# Reworking a nanobody's loops against a Holliday junction resolvase

The target is a Holliday junction resolvase from Bacillota.

Target sequence: MVEFTIHGELPNLNEIIAVSKKHWSSYSRMKKTYTHLVKLHARNLPKIEQADFEITWYCKDRRQDKDNVIAGQKFIFDGLVDAGVLINDGWSQIGDIKHTFEVDKKNPRVEVRIEEVS

Starting nanobody, numbered sequentially along the chain: QVQLVESGGGSVQAGGSLRLSCAASGYTFAINLLGWFRQAPGKEREGVAALNTFLDKTYYADSVKGRFTVSLDNAKNTVYLQMNSLKPEDTALYYCAAKIGGATDPLDPDDYDYWGQGTQVTVSA

A model of the two together, with the target as the first chain:
Amino acid sequence: MVEFTIHGELPNLNEIIAVSKKHWSSYSRMKKTYTHLVKLHARNLPKIEQADFEITWYCKDRRQDKDNVIAGQKFIFDGLVDAGVLINDGWSQIGDIKHTFEVDKKNPRVEVRIEEVS
Amino acid sequence: QVQLVESGGGSVQAGGSLRLSCAASGYTFAINLLGWFRQAPGKEREGVAALNTFLDKTYYADSVKGRFTVSLDNAKNTVYLQMNSLKPEDTALYYCAAKIGGATDPLDPDDYDYWGQGTQVTVSA
């Protein structure tokens, strides 16, 4: 079992859509930025062939709908691939994905638990 | 993760100008909102101006529109607040703030995660 924490929040679906509608290069910059942020938080993780994922979203409050929040998982998997933890984000590498939600106004974060499938 | 240091506060007469600076360090590449807030004695902290770095969009409180301008120097990781036509009611402690991801309301202080210590602005009649 491997885990890491991303401090702060990731872009939500509404942010992704707004940036994409402005210009594709703005979305490309957002994608590169948050992929890199995740990579930095995952930098000490071992290489994993296949795993199940449990993602716990510690939101500042309840203003965002859960489906809006979980769009941020895109950057989690992109970042794990870019960090070399996963070879890619396909069906062979990614098993089940479980999303859990909490509120923590003082310390918003995303906790990622990785259960390697043997 | 992000540290913010404000400067440029001071005393001016009504009608004068000041430029506030906020130097950011740490994980600055991931900041999506940079904001200026103010708090006068006995009042709640209020949003003044903000900038969304991915949309390149600025936001202003109605009370400062046309008088204040927020801008960002990416090379120096420094956000500025140019304050023109200052009024005594602009007197307050001014704070710089930053957000990484998850933005919902650019002028709501509850959206922001990282805060500076503040710089005093005093406008005399």

Nobody has measured binding here: every structure and every outcome below comes from a structure prediction model.

## L55M, D111N and Y112G

This candidate combines one CDR2 swap, L55M, with two neighbouring CDR3 swaps, D111N and Y112G. If we introduce all three, what we will see is much looser predicted binding. In the running best, L55 rests against the target's A18, V19 and K22. D111 forms a salt bridge with the target's R63, and the backbones of D111 and Y112 both hydrogen-bond to K60. The model finds no reliable placement for the changed binder, so no replacement contacts can be read. D111N removes the negative charge facing R63, which probably doesn't help, but three swaps arrive together and none can be blamed alone. The starting design remains the running best.

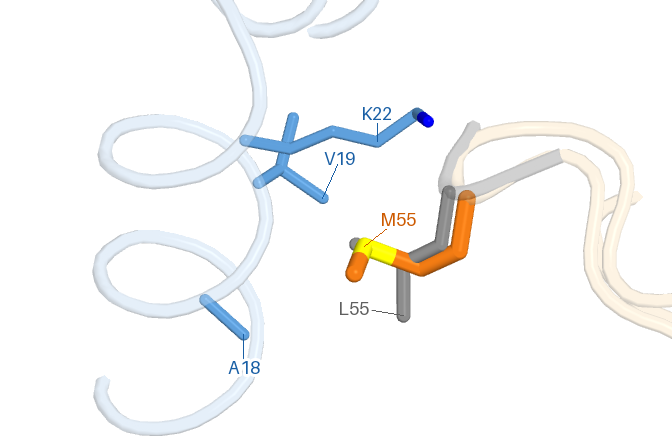
Close-up of L55M, with the old side chain in gray, the new one in orange and the target's A18, V19 and K22 in blue. Throughout, dashed lines are the polar contacts of just the one model drawn; the text counts only contacts that most of the models share.

## L55Y, G101L and D110Y

Here L55Y changes CDR2, while G101L and D110Y change CDR3. The candidate has been scored against the running best, and its predicted binding was judged far worse. Before the change, L55 covers A18, V19 and K22, the backbone of G101 hydrogen-bonds to the target's Y34, and D110 pairs its charge with K105 while its backbone bonds to K60. Afterwards the model no longer docks the binder with any certainty. All three new side chains are bulkier than the ones they replace, so crowding is a plausible cause, though the trio can't be separated. The running best is unchanged.

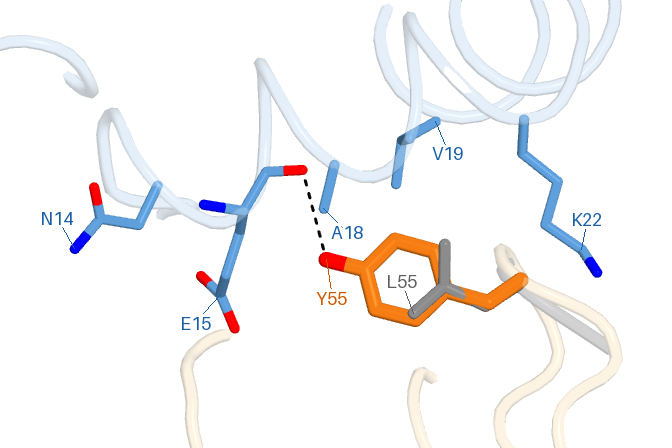
Close-up of L55Y beside the target's N14, E15, A18, V19 and K22.

## L55F

This is a single swap in CDR2, from leucine to the larger, flat phenylalanine. With L55F, predicted binding weakens, and by a large margin. L55 sits against A18 and V19 on a target helix, with K22 close by. Phenylalanine is also greasy, yet the prediction offers no trustworthy pose for it. Since the nonpolar character is kept, the likelier problem is the size or shape of the ring. This swap stands alone, so the loss belongs to position 55. Leucine stays in the running best.

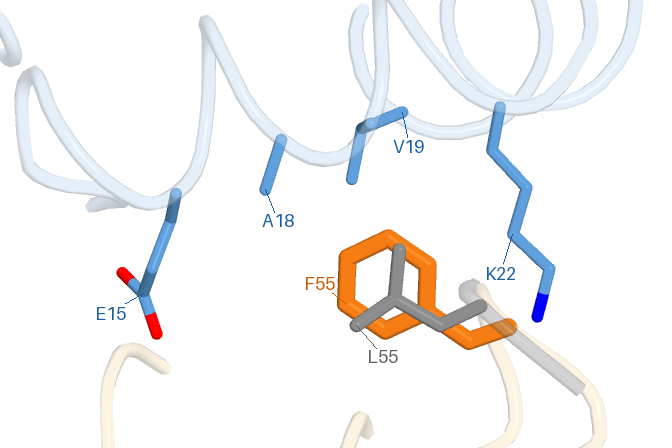
Close-up of L55F beside the target's E15, A18, V19 and K22.

## D110T

D110 lies late in CDR3, and this swap trades its charged side chain for a small, neutral one. If we introduce D110T, what we will see is looser predicted binding. The aspartate forms a salt bridge with K105, and its backbone hydrogen-bonds to K60. T110 keeps the backbone bond but has no charge to offer K105. The neighbouring Y112 also loses its backbone hydrogen bond to K60. The missing charge pair is the simplest explanation for the decline. The candidate is set aside and D110 stays.

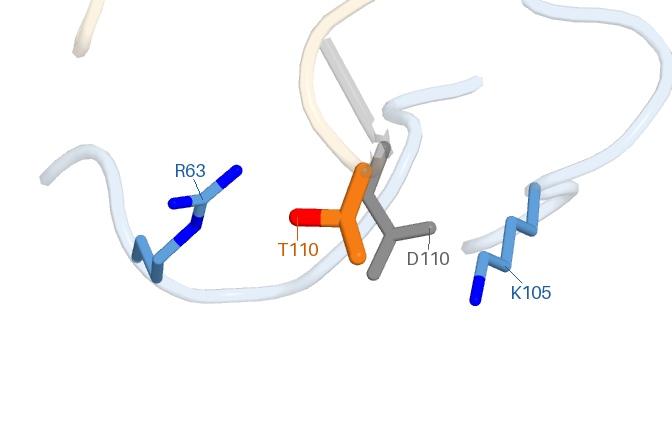
Close-up of D110T beside the target's R63 and K105.

## Y112F

Y112 is in the same stretch of CDR3, and the swap to phenylalanine removes only its hydroxyl group. The Y112F variant has been scored against the running best, and its predicted binding was judged equivalent. The one listed contact at this position is a backbone hydrogen bond to K60, and F112 makes it just as Y112 did. That fits a side chain whose hydroxyl does no visible work at the interface. With nothing gained, the running best keeps its tyrosine.

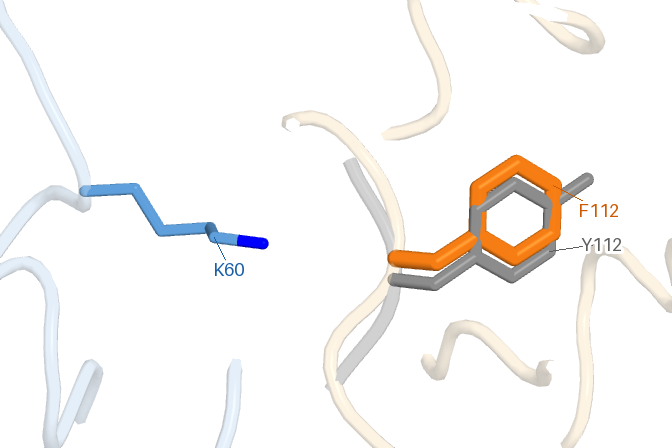
Close-up of Y112F beside the target's K60.

## F29L, A30Y and D111S

Two adjacent CDR1 swaps, F29L and A30Y, come with D111S in CDR3. With all three in place, predicted binding improves. The contacts at the two CDR1 positions trade places. F29 had packed against T33, H36, L37 and L40, whereas L29 only grazes T33. A30 had offered just a backbone hydrogen bond to Y34; Y30 keeps that bond, packs against T33 and L37, and hydrogen-bonds to H36.

In CDR3, D111 gives up its salt bridge with R63 and its backbone bond to K60, and S111 hydrogen-bonds to R63 instead. Nearby, D105 gains a salt bridge with R63 and A103 now packs against E15, while D110 loses its backbone bond to K60. The new tyrosine, which can both pack and hydrogen-bond, is a reasonable source of the gain, but the three swaps are not tested apart. This candidate becomes the running best.

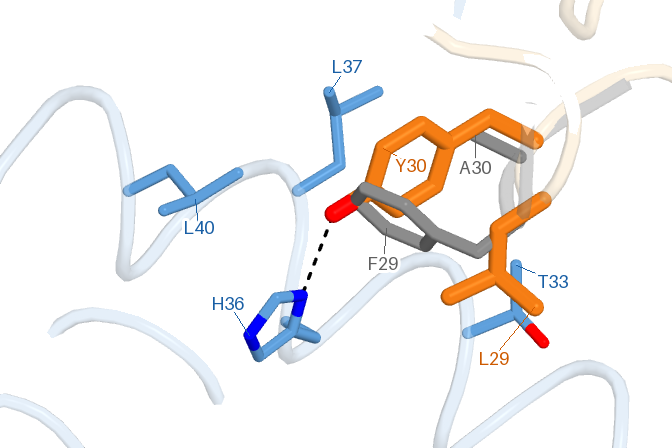
Close-up of F29L and A30Y beside the target's T33, H36, L37 and L40.

## D110P

Position 110 changes again, this time to proline, the residue with the most restricted backbone. If we introduce D110P, what we will see is much looser predicted binding. In the new running best, D110 still pairs with K105, and its backbone now hydrogen-bonds to R63. With proline, the model can't place the binder dependably. Threonine also removed the charge here and cost less, so proline's rigidity probably adds to the damage. D110 is retained.

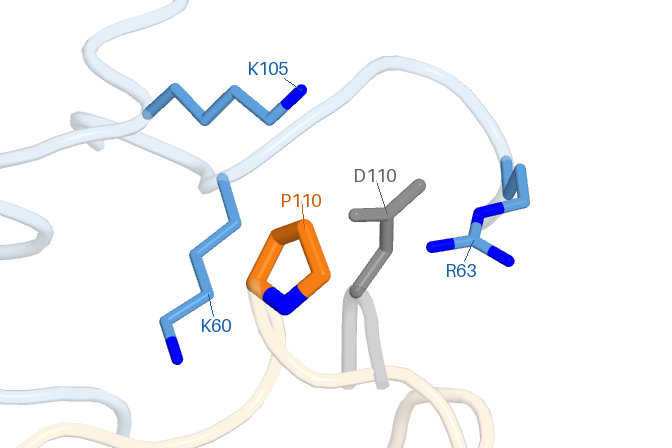
Close-up of D110P beside the target's K60, R63 and K105.

## L55M, G101S and Y112T

L55M returns in CDR2, now accompanied by G101S and Y112T in CDR3. The variant has been scored against the running best, and its predicted binding was judged far worse. The residues being replaced supply packing on A18, V19 and K22 (L55), a backbone hydrogen bond to Y34 (G101) and a backbone hydrogen bond to K60 (Y112). None of these can be traced in the variant, because its predicted pose is unreliable. The contacts therefore don't reveal which swap does the harm, and methionine at 55 has still not been tested alone. The running best stands.

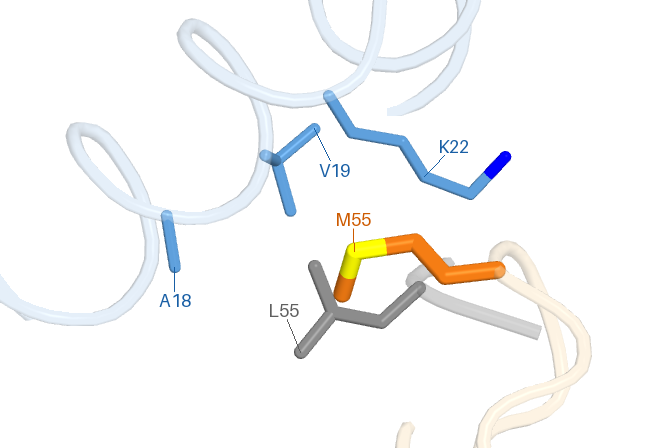
Close-up of L55M, laid onto the earlier design's pose, beside the target's A18, V19 and K22.

## D113S

D113 sits near the end of CDR3, and the swap replaces its charge with a small polar side chain. With D113S, predicted binding weakens. The aspartate is in a mixed setting: it forms a salt bridge with the target's K60 but also lies close to E9, which carries the same negative charge. S113 escapes that repulsion, yet it makes only slight contact with K60 and P108. T104 also loses a hydrogen bond to R63. Serine is probably too small and polar to make up for the lost salt bridge. D113 remains for now.

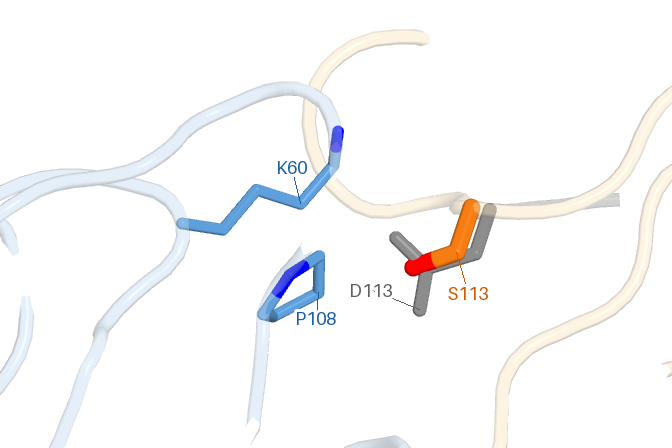
Close-up of D113S beside the target's K60 and P108.

## L29I, Y30K and D113Y

This candidate has two CDR1 swaps, L29I and Y30K, and one in CDR3, D113Y. If we introduce them together, what we will see is much looser predicted binding. L29 had little to lose, with only a light touch on T33. Y30 had far more: packing on T33 and L37, a hydrogen bond to H36 and a backbone bond to Y34. D113 had its salt bridge with K60. No dependable pose emerges for the variant. Lysine lacks the aromatic ring that Y30 lays against the target, which may matter, but the joint test leaves the blame shared. The running best does not move.

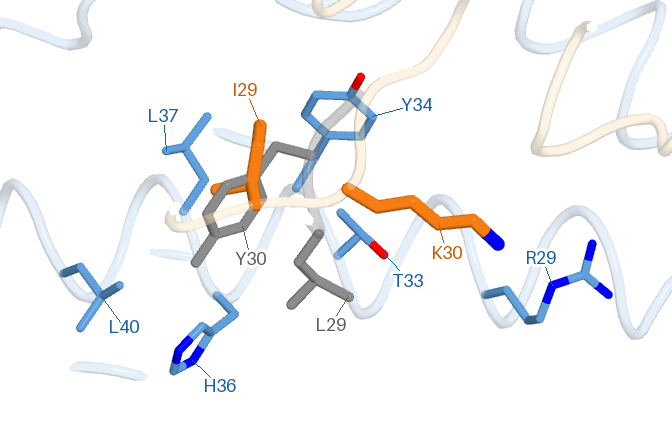
Close-up of L29I and Y30K beside the target's R29, T33, Y34, H36, L37 and L40.

## N32R

N32 is in CDR1, and the swap puts a long, positively charged side chain there. The N32R variant has been scored against the running best, and its predicted binding was judged far worse. N32 hydrogen-bonds to E15. Opposite charge alone might suggest that arginine would suit E15 even better, but the model loses its confidence in how the binder docks. Arginine's bulk is the likelier difficulty, and as a lone swap it ties the loss to this position. N32 stays.

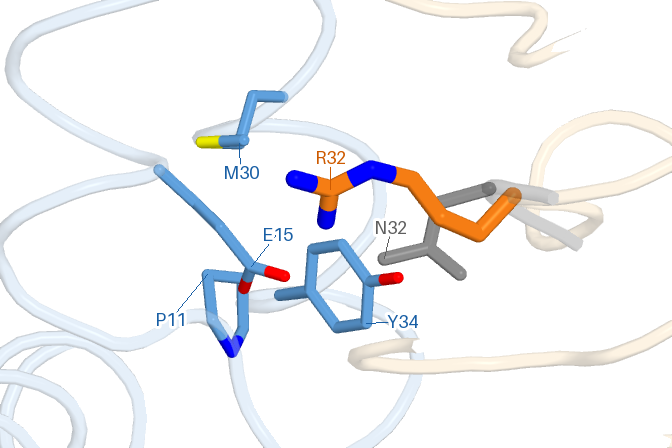
Close-up of N32R beside the target's P11, E15, M30 and Y34.

## D113V

Position 113 changes once more, now from aspartate to a compact nonpolar residue. With D113V, predicted binding improves. The salt bridge with K60 goes, and so does the unfavourable closeness to E9. In their place V113 packs against K60 and P108. Serine also removed the charge but only brushed the same two residues, so valine's nonpolar contact is the probable difference.

Other contacts shift as well. I100 now packs on G8 and the backbone of D110 regains its bond to K60, while L55 no longer packs on K22 and the backbones of G101 and Y112 lose their bonds to Y34 and K60. V113 is carried forward in the new running best.

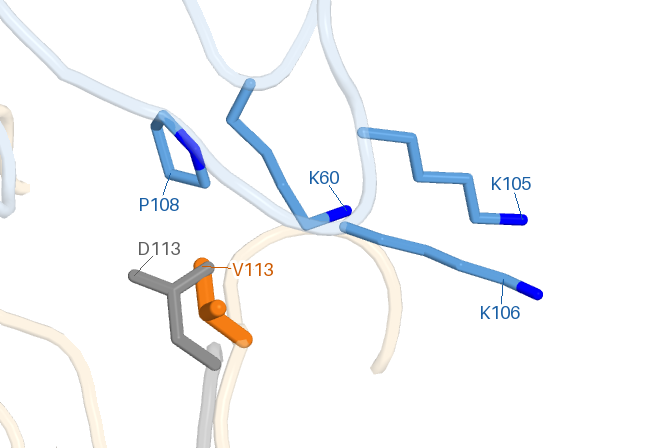
Close-up of D113V beside the target's K60, K105, K106 and P108.

## N32S and N52H

N32S shortens a CDR1 side chain, and N52H places a larger, ring-bearing one in CDR2. If we introduce the pair, what we will see is tighter predicted binding. The hydrogen bond to E15 changes hands. N32 had made it, and S32 now only skims E15 and Y34; N52 had no steady contact with the target, and H52 hydrogen-bonds to E15. The backbone of A103 also gains a bond to N12, although Y30 no longer packs on H36 and T104 loses its bond to R63. The smaller serine may leave room for the histidine, but neither swap is tested alone. Both enter the running best.

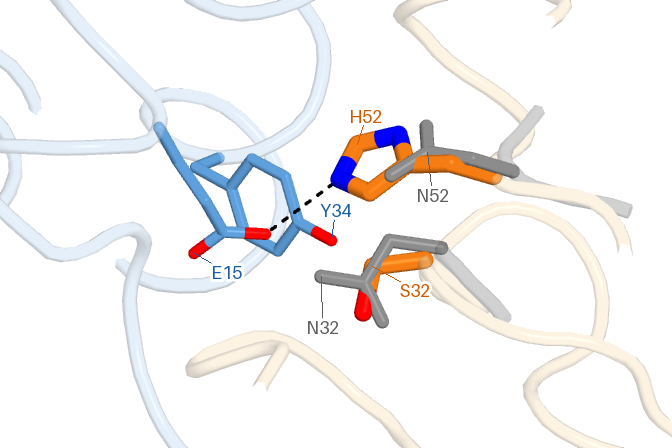
Close-up of N32S and N52H beside the target's E15 and Y34.

## T28V and L29F

Two neighbouring CDR1 swaps make up this candidate: T28V, and L29F, which restores the starting residue at 29. The variant has been scored against the running best, and its predicted binding was judged equivalent. T28 had no steady contact with the target, and neither does V28. L29 touches T33 only lightly, and F29 does the same. With so little contact before or after, a flat result is unsurprising. The running best keeps T28 and L29.

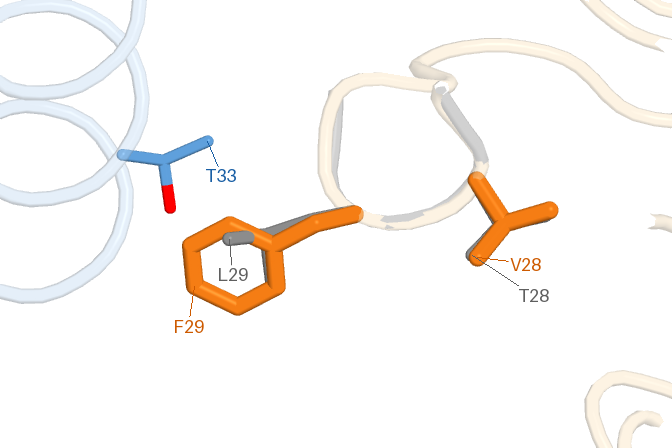
Close-up of T28V and L29F beside the target's T33.

## Y27W, L29K and Y30R

All three swaps fall in CDR1: Y27W exchanges one aromatic for a larger one, while L29K and Y30R bring in positive charge. With the three together, predicted binding weakens severely. Y27 packs on L37 and H41, and Y30 packs on T33 and L37 while hydrogen-bonding to H36. The variant's placement is too uncertain to show what replaces them. Two added positive charges next to a partly greasy helix surface are a poor match in principle, but the swaps can't be ranked against each other. The running best is kept.

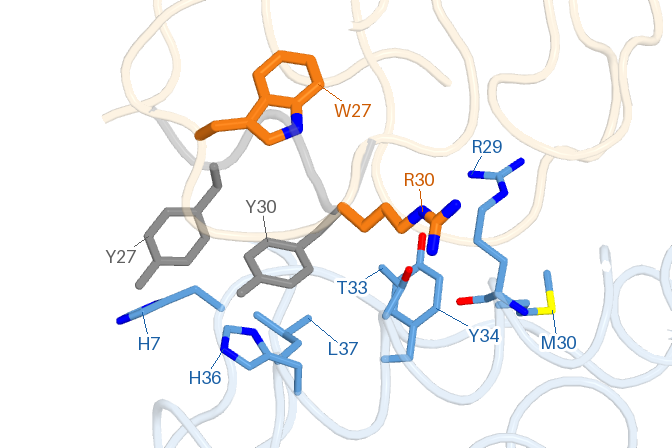
Close-up of Y27W and Y30R, laid onto the earlier design's pose, beside the target's H7, R29, M30, T33, Y34, H36 and L37.

## Y30A and H52N

This candidate restores the starting residues at two positions, Y30A in CDR1 and H52N in CDR2. If we introduce both, what we will see is much looser predicted binding. This time the new contacts can be read. A30 keeps the backbone hydrogen bond to Y34 but loses the packing on T33 and L37 and the bond to H36. N52 has no steady target contact, so the hydrogen bond to E15 disappears. K99 stops packing on K60, and the backbone of A103 loses its bond to N12. Losing both larger side chains plausibly accounts for the drop, though not for how it divides between them. Y30 and H52 stay.

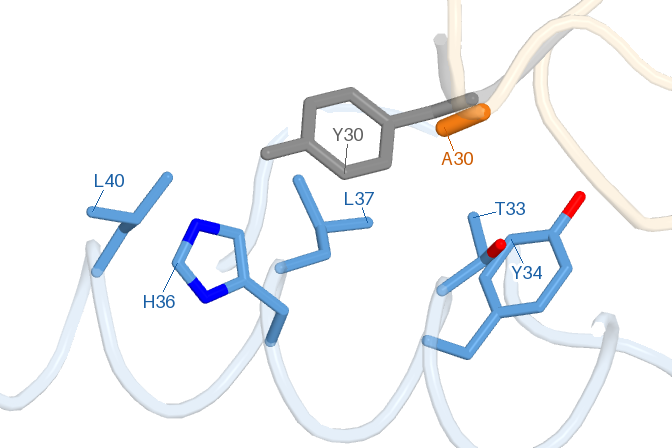
Close-up of Y30A beside the target's T33, Y34, H36, L37 and L40.

## S32F and G101S

S32F puts a large aromatic into CDR1, and G101S adds a small polar side chain in CDR3. The variant has been scored against the running best, and its predicted binding was judged far worse. S32 lightly touches E15 and Y34, and G101 lies just as lightly against E9, L10, E15 and Y34. The model gives no convincing pose once both change. Phenylalanine may be too bulky for position 32, as arginine seemed to be, but G101S could contribute. Neither swap is carried forward.

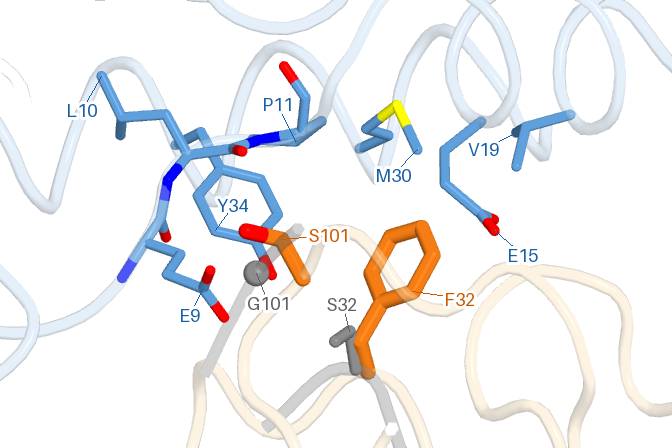
Close-up of S32F and G101S beside the target's E9, L10, P11, E15, V19, M30 and Y34.

## The final design

The last running best is also the best overall, and it is predicted to bind far better than the starting nanobody. It carries F29L, A30Y, N32S, N52H, D111S and D113V.

Final nanobody: QVQLVESGGGSVQAGGSLRLSCAASGYTLYISLLGWFRQAPGKEREGVAALHTFLDKTYYADSVKGRFTVSLDNAKNTVYLQMNSLKPEDTALYYCAAKIGGATDPLDPDSYVYWGQGTQVTVSA

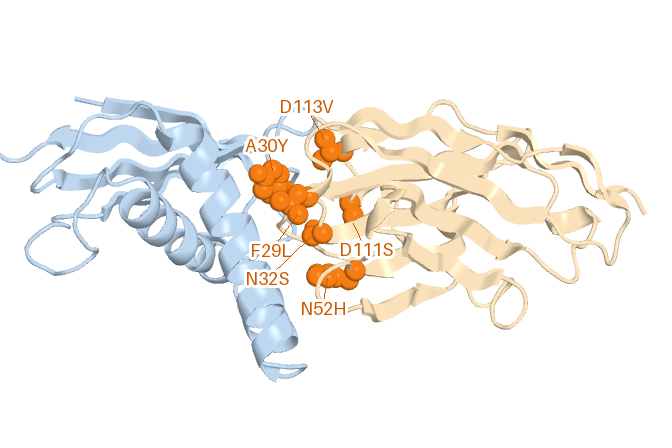
The whole final complex, with the target in pale blue, the binder in pale orange and the side chains that differ from the start as orange spheres.

## What this target wants from a binder

The predictions favor a binder that lays CDR1 and CDR2 against the target's helices and uses CDR3 to reach its charged loops.

On the helices, position 30 favors tyrosine, which packs on T33 and L37 and hydrogen-bonds to H36. Alanine, lysine and arginine all went with large predicted losses there, though always alongside other swaps. Position 29 matters less: leucine and phenylalanine both touch the target lightly in the later designs. Position 55 favors leucine against A18 and V19. Phenylalanine alone is predicted to be very costly, while tyrosine and methionine failed only in company.

Around E15, the predictions favor a small residue at 32 with histidine at 52 to make the hydrogen bond. Arginine at 32 is best avoided, and phenylalanine probably is too.

In CDR3, position 113 favors a compact nonpolar side chain against K60 and P108. Valine outdoes aspartate, serine falls short, and tyrosine remains unresolved because it was tested only in a group. Position 110 favors aspartate. Threonine weakens predicted binding and proline does so severely, even though the salt bridge with K105 is no longer among the final contacts. Acidic residues at 105 and 108 suit R63, and serine at 111 can hydrogen-bond to it. Position 112 tolerates phenylalanine in place of tyrosine. Glycine at 101 is the cautious choice, since every candidate that changed it did much worse, but none changed it alone.

Above all, the predictions warn against extra bulk where the fit is already close, and against giving up a charge pair or hydrogen bond unless the new side chain brings good contacts of its own.